Interviewer: The target is a bacterial xanthine phosphoribosyltransferase: MSKVKVRLEFHTISARLRELKLPEVDVVVGIARGGIVPASMVAHQLGVPLVLLHLNYRDDHNRPQRPQPQLLQPIPFDPTGKRVLLVDDVSVTGATLQAAQTYLKGATLTTLTLKGKADLVLFPEVHDCVDWPWRVE

The starting nanobody, numbered sequentially along its chain, is: QVQLQESGGGLVQAGGSLRLSCAASGSIDDFNAKGWYRQAPGKEREFVAAILWSGRTEYADSVKGRFTISRDNAKNTVYLQMNSLKPEDTAVYYCAVAKQLGSPPEYWGQGTQVTVSS

Designer: All structures and outcomes here are computed, and no experiment backs them.

Interviewer: What happens with Asn32→Phe in the binder's CDR1 and Trp53→His in CDR2?

Designer: The pair is inferior by the score, and the starting design remains the reference. Asn32 hydrogen-bonds to the backbone of target Gly116 and Ala118, while Trp53 lies against target Gly94, Leu97, Gln98, Lys117 and Ala118. The variant has no reliable placement. Phenylalanine lacks the amide and histidine covers less surface, so either could be responsible.

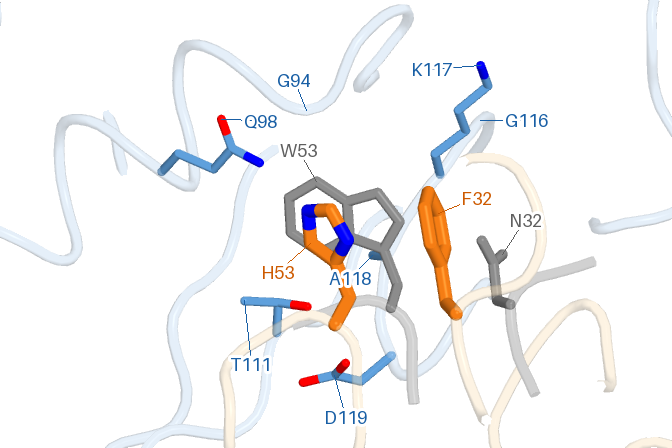
Asn32→Phe and Trp53→His near target Gly94, Gln98 and Gly116 to Asp119, with old side chains gray, new ones orange and target residues blue. Here and below, any dashes link polar atoms that lie close in one sampled model; the text goes by what most predictions agree on, which may be fewer bonds.

Interviewer: And Leu101→His, in CDR3?

Designer: The prediction is about level, so the reference stays. Leucine only grazes target Asp119 and Leu120. Histidine rests against Leu120 and forms a backbone-to-backbone hydrogen bond with Asp119, without a net benefit.

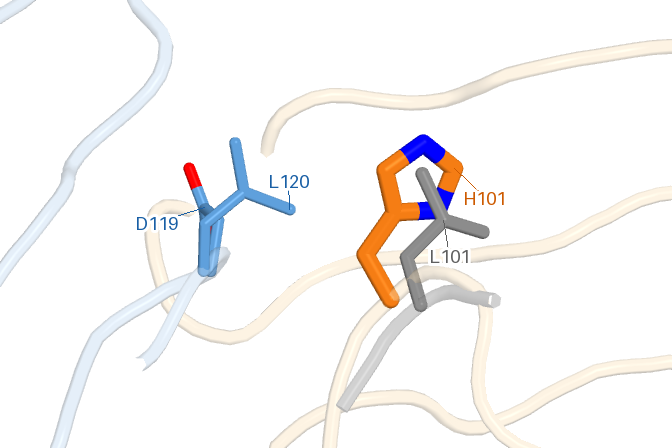
Leu101→His beside target Asp119 and Leu120.

Interviewer: How about Asp29→Arg with Asn32→Tyr, both in CDR1?

Designer: They tie with the reference and are not kept. Asp29 brushes target Lys117, whereas arginine finds no lasting partner. Tyrosine trades Asn32's hydrogen bonds for contact with Lys117, and binder Leu101 gains a backbone bond to target Asp119. Gains and losses may cancel.

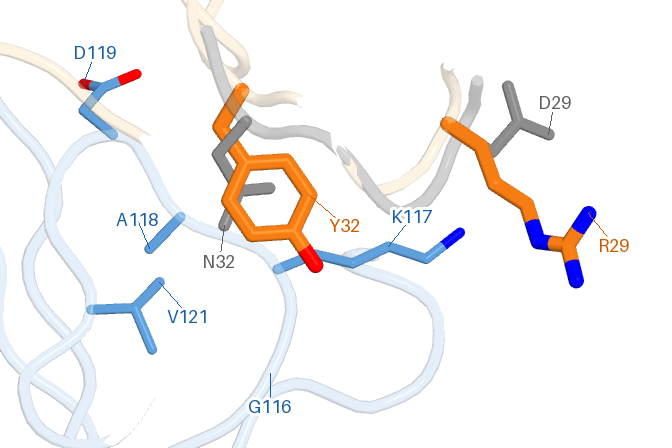
Asp29→Arg and Asn32→Tyr near target Gly116 to Asp119.

Interviewer: What does Leu52→Phe do in CDR2?

Designer: It comes out ahead in the prediction and becomes the reference. Both side chains lie against target Asp119, and the broader ring may fit more snugly. Binder Leu101 also gains its backbone bond to Asp119, though that appeared last round without an advantage.

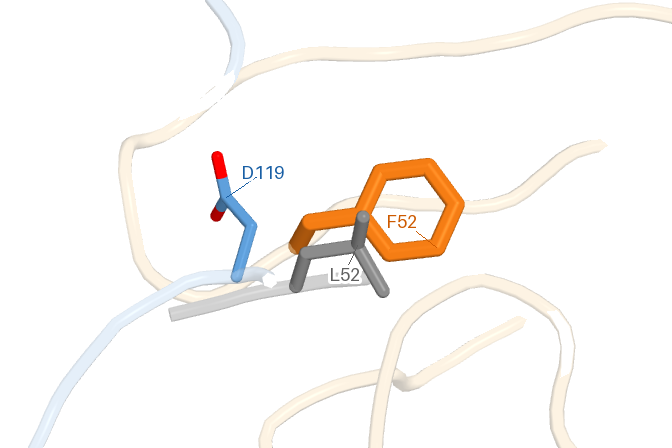
Leu52→Phe beside target Asp119.

Interviewer: With Phe52 in place, what about Leu101→Ala?

Designer: That is less likely to bind, by the model, so leucine stays. Alanine keeps both the backbone bond to target Asp119 and the contact with Leu120, leaving the drop unexplained by contacts. Perhaps a methyl group buries too little surface.

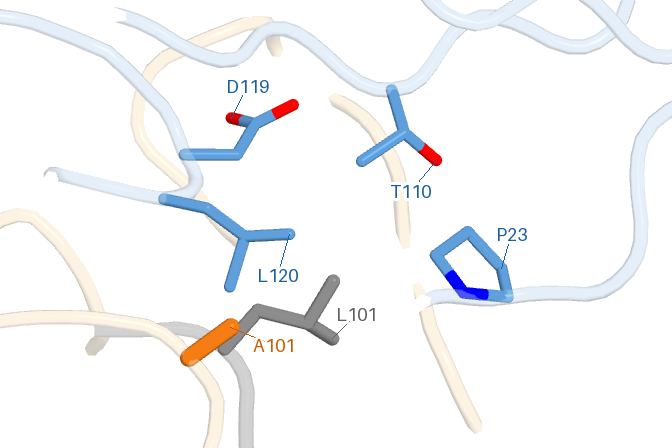
Leu101→Ala near target Asp119 and Leu120.

Interviewer: And its CDR3 neighbor, Gln100→Ser?

Designer: Serine is superior by the score and joins the reference. Glutamine touches target Leu120 and hydrogen-bonds to the backbone of Val121. Serine bonds to the backbones of both Asp119 and Val121 and sits against Val121, suggesting that a short polar side chain suits this loop. Binder Asn32 also gains a bond to target Gly116, and binder Lys99 a contact with target Pro124.

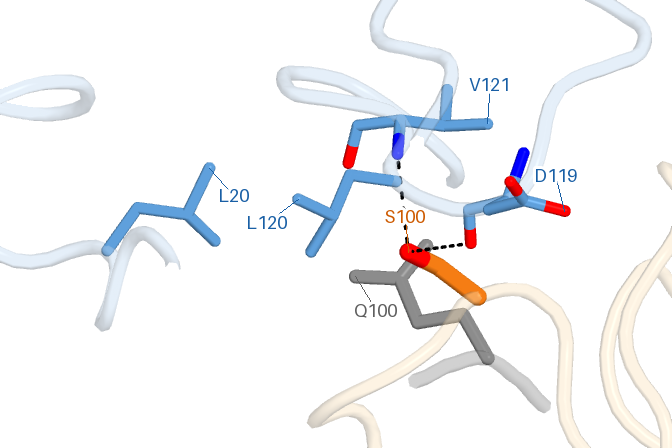
Gln100→Ser beside target Asp119, Leu120 and Val121.

Interviewer: How does Ser54→Asp fare in CDR2?

Designer: It falls far behind in the prediction and is dropped. Serine hydrogen-bonds to target Asp119 through both backbone and side chain, while aspartate merely skims target Gln98 and Gln101. The binder shifts, its Phe52 and Trp53 lose their hold on Asp119, and its Asn32 loses contact with target Ala118. Repulsion between the two carboxylates is a plausible cause.

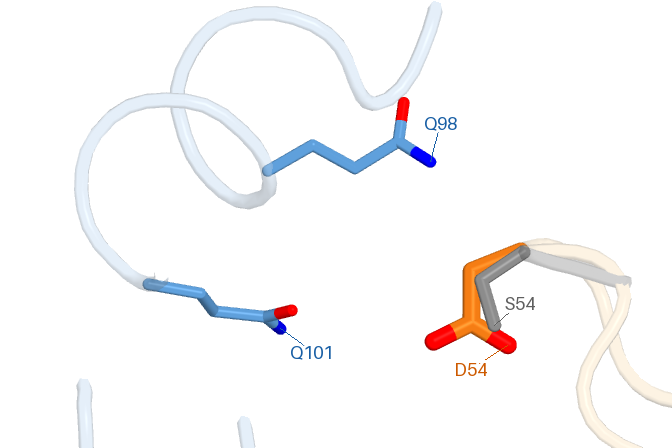
Ser54→Asp near target Gln98 and Gln101, with the old binder overlaid on the new pose.

Interviewer: What about Ser54→Arg together with Leu101→Lys?

Designer: This variant is much less likely to bind, by the model, and the reference holds. With no dependable pose, neither the bonds from Ser54 and Leu101 to target Asp119 nor the Leu120 contact can be recovered. Positive charge might seem to suit Asp119, but arginine may be too large here. The lysine's share is unknown.

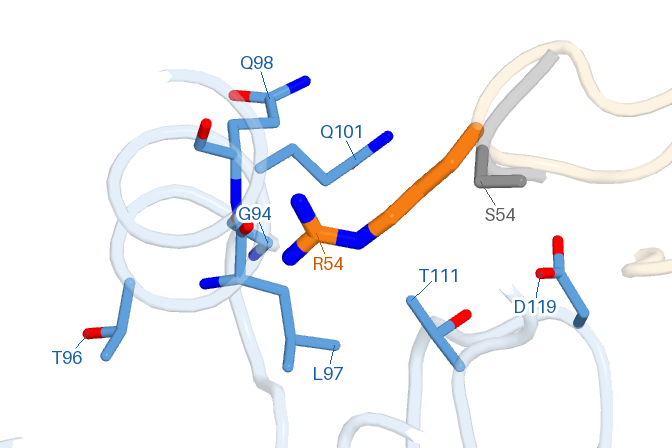
Ser54→Arg near target Leu97, Gln98, Gln101 and Asp119, overlaid on the earlier pose.

Interviewer: And Ser54→His alone?

Designer: By the score it is far inferior, so serine stays. The model cannot place the binder with confidence. Since a mostly neutral ring also does badly, I infer that the site beside target Asp119 needs serine's small size and hydroxyl, beyond any question of charge.

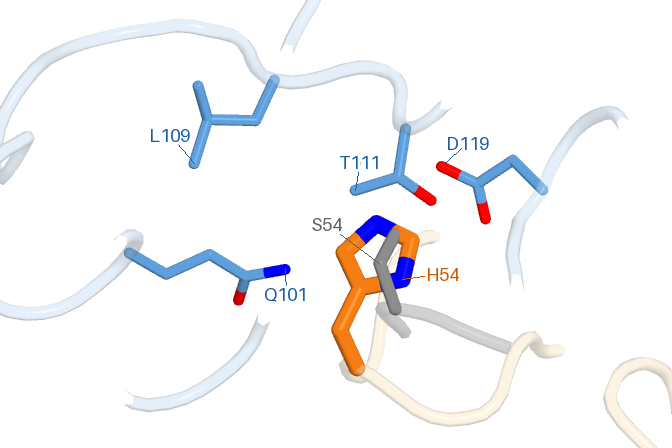
Ser54→His near target Gln101, Leu109, Thr111 and Asp119.

Interviewer: What comes of Ser100→Gly?

Designer: Glycine comes out behind in the prediction and is not kept. Serine's bonds to the backbone of target Asp119 and Val121 give way to a faint touch on Asp119, although binder Asn32 gains contact with target Lys117. The hydroxyl probably matters, and glycine may also loosen CDR3.

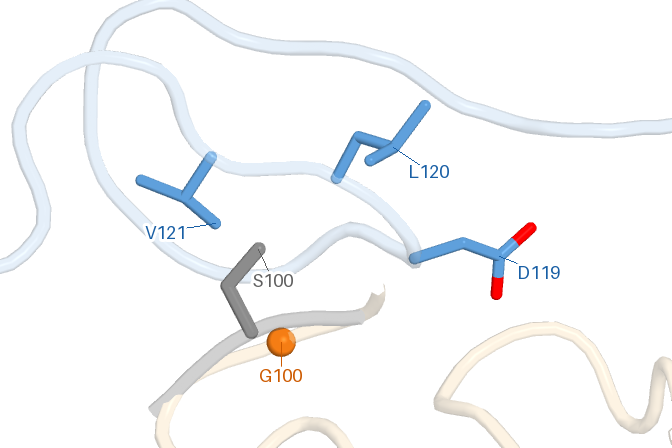
Ser100→Gly beside target Asp119, Leu120 and Val121.

Interviewer: How about Trp53→Tyr with Ser54→Gly?

Designer: The pair is far inferior by the score, leaving the reference unchanged. No trustworthy pose emerges. Tyrosine offers less surface than tryptophan to the patch around target Leu97, and glycine has no hydroxyl for target Asp119. The two effects cannot be separated.

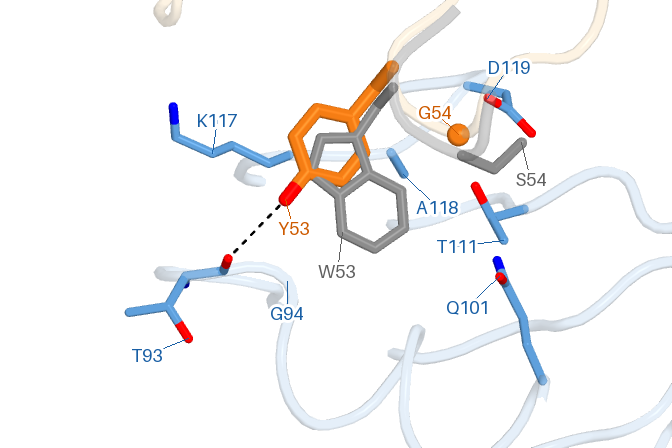
Trp53→Tyr and Ser54→Gly near target Gly94, Lys117, Ala118 and Asp119.

Interviewer: And Asp29→Thr?

Designer: It is about as likely to bind, by the model, and aspartate stays. A marginal contact with target Lys117 disappears, so this position seems to contribute little in this reference.

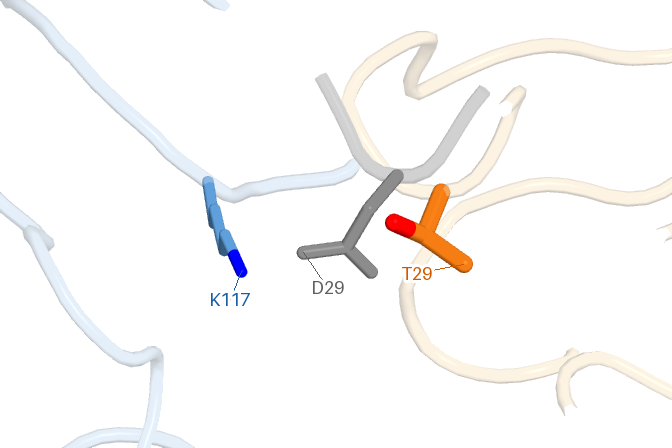
Asp29→Thr near target Lys117.

Interviewer: What does Ser54→His do alongside Lys99→Phe in CDR3?

Designer: The prediction puts them far behind, and neither is kept. Ser54 bonds to target Asp119 and Lys99 leans on target Pro124, but the variant has no settled placement. Histidine alone already has that effect, so we learn little about phenylalanine.

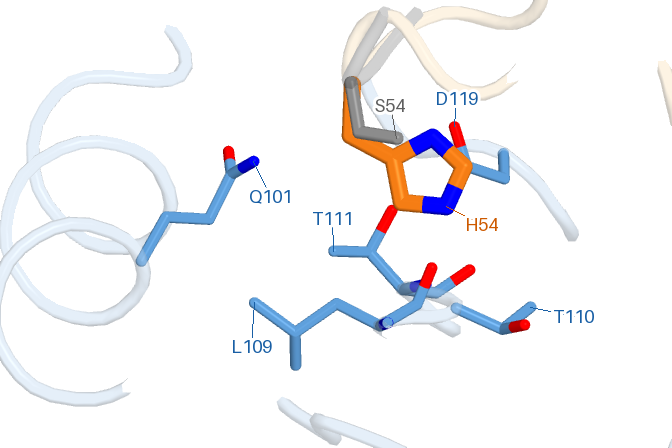
Ser54→His near target Gln101, Thr111 and Asp119, overlaid on the earlier pose.

Interviewer: What about Ser100→Phe with Leu101→Arg?

Designer: They are much less likely to bind, by the model, so the reference stands. The original pair lies along target Asp119 to Val121, and the variant cannot be placed reliably. Phenylalanine removes the hydroxyl and may crowd that loop, while arginine puts charge beside nonpolar Leu120. Either could contribute.

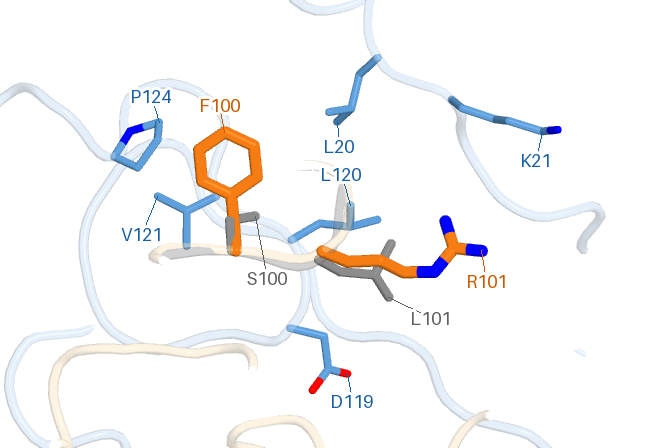
Ser100→Phe and Leu101→Arg near target Asp119, Leu120 and Val121, overlaid on the earlier pose.

Interviewer: How does Arg56→Lys fare in CDR2?

Designer: The score is essentially unchanged, and arginine stays. Its hydrogen bond to Thr110, on a target strand, becomes simple side-chain contact, and binder Leu101 gains contact with target Asp119. That hydrogen bond appears dispensable.

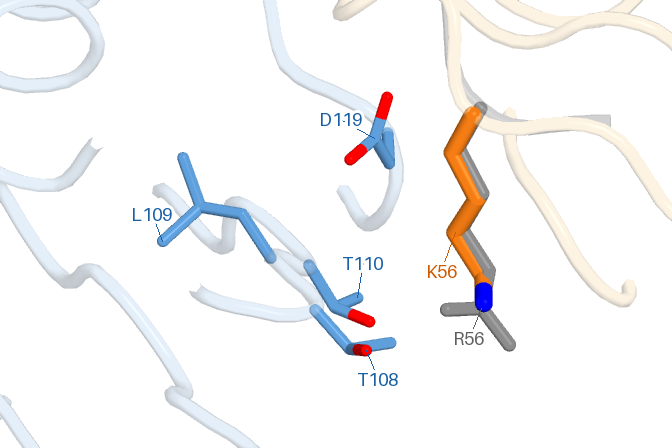
Arg56→Lys near target Thr108, Leu109 and Thr110.

Interviewer: And Phe52→Leu combined with Leu101→Tyr?

Designer: They come out even in the prediction, so the reference is retained. Leucine still touches target Asp119, and tyrosine keeps the backbone bond to Asp119 and the contact with Leu120. Binder Asp30 gains a salt bridge to target Lys117, which binder Asn32 now touches too. These changes may offset losing Phe52.

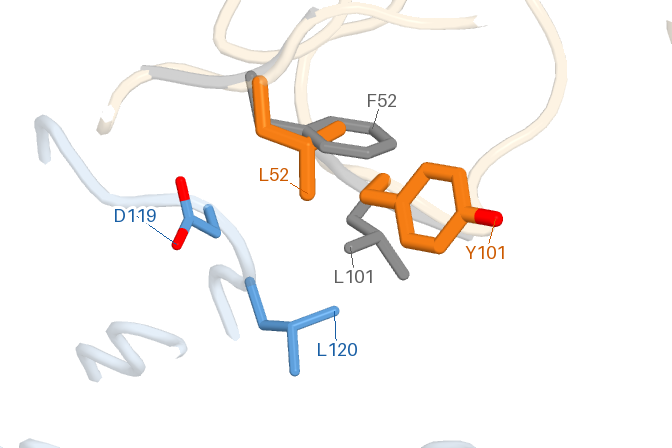
Phe52→Leu and Leu101→Tyr beside target Asp119 and Leu120.

Interviewer: What happens with Arg56→Leu and Lys99→Arg?

Designer: This pair is more likely to bind, by the model, and becomes the reference. Leucine rests against target Thr110 instead of hydrogen-bonding to it, and arginine keeps lysine's contact with target Pro124. Leucine may suit threonine's methyl group, and arginine may cover more of the proline, but neither can be credited alone.

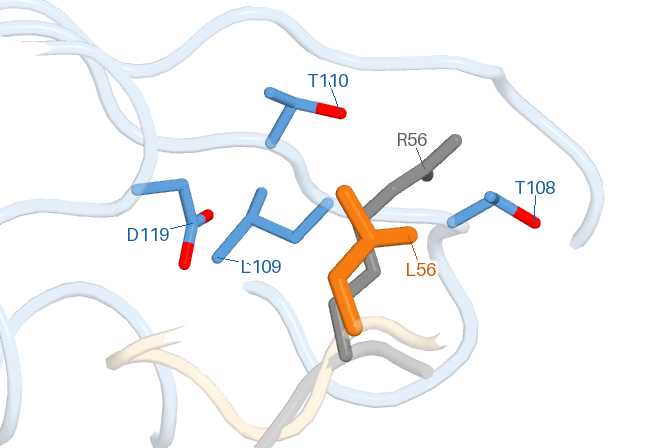
Arg56→Leu near target Thr108, Leu109 and Thr110.

Interviewer: How about Phe52→His with Ser103→Phe in CDR3?

Designer: They come out far behind in the prediction and are discarded. Phe52 lies against target Asp119 and Ser103 hardly reaches target Pro124, while the variant yields no convincing pose. A more polar ring at 52 or extra bulk at 103 could be the cause.

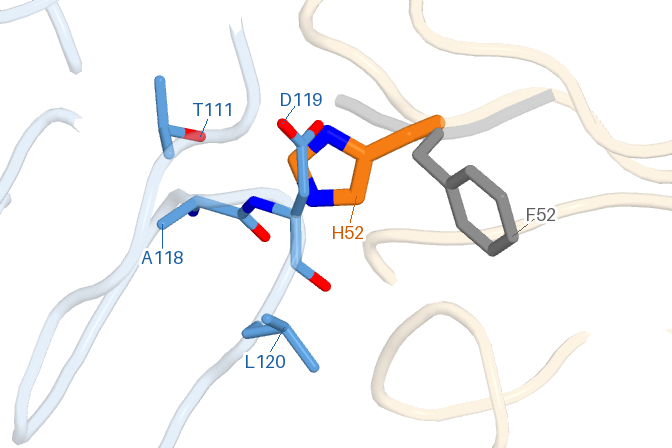
Phe52→His near target Ala118, Asp119 and Leu120, overlaid on the earlier pose.

Interviewer: Which design is best overall?

Designer: The one carrying Leu52→Phe, Arg56→Leu, Lys99→Arg and Gln100→Ser. It is far superior to the start by the score, though its predicted interface is only moderately confident.

Its sequence is: QVQLQESGGGLVQAGGSLRLSCAASGSIDDFNAKGWYRQAPGKEREFVAAIFWSGLTEYADSVKGRFTISRDNAKNTVYLQMNSLKPEDTAVYYCAVARSLGSPPEYWGQGTQVTVSS

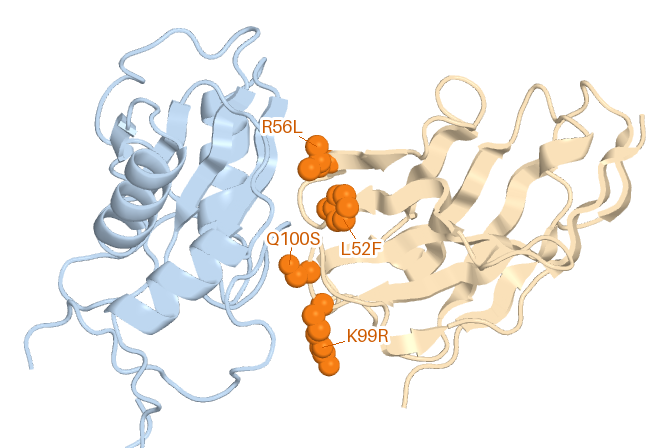
The final complex, with the target pale blue, the binder pale orange and side chains that differ from the start as orange spheres.

Interviewer: What does this target want from a binder?

Designer: The predictions favor gripping the target loop from Gly116 to Val121, especially Asp119. On the binder, that means small hydroxyl side chains at 54 and 100, phenylalanine at 52, and tryptophan at 53 reaching toward target Leu97, though Trp53 is never replaced alone. Position 101 bonds through its backbone and seems to need more bulk than alanine, such as leucine or histidine.

Around that core, the favored design has Leu56 on target Thr110 and Arg99 on target Pro124. Its Asn32 bonds to the target backbone, and its Asp29 and Asp30 form salt bridges with target Lys117, although 29 tolerates change in earlier designs.

The predictions argue most strongly against negative charge or bulk at binder position 54, and also against glycine at 100 and alanine at 101. Smaller rings at 53, histidine at 52, phenylalanine at 100 and positive charge at 101 are suspect, but only on the evidence of paired replacements.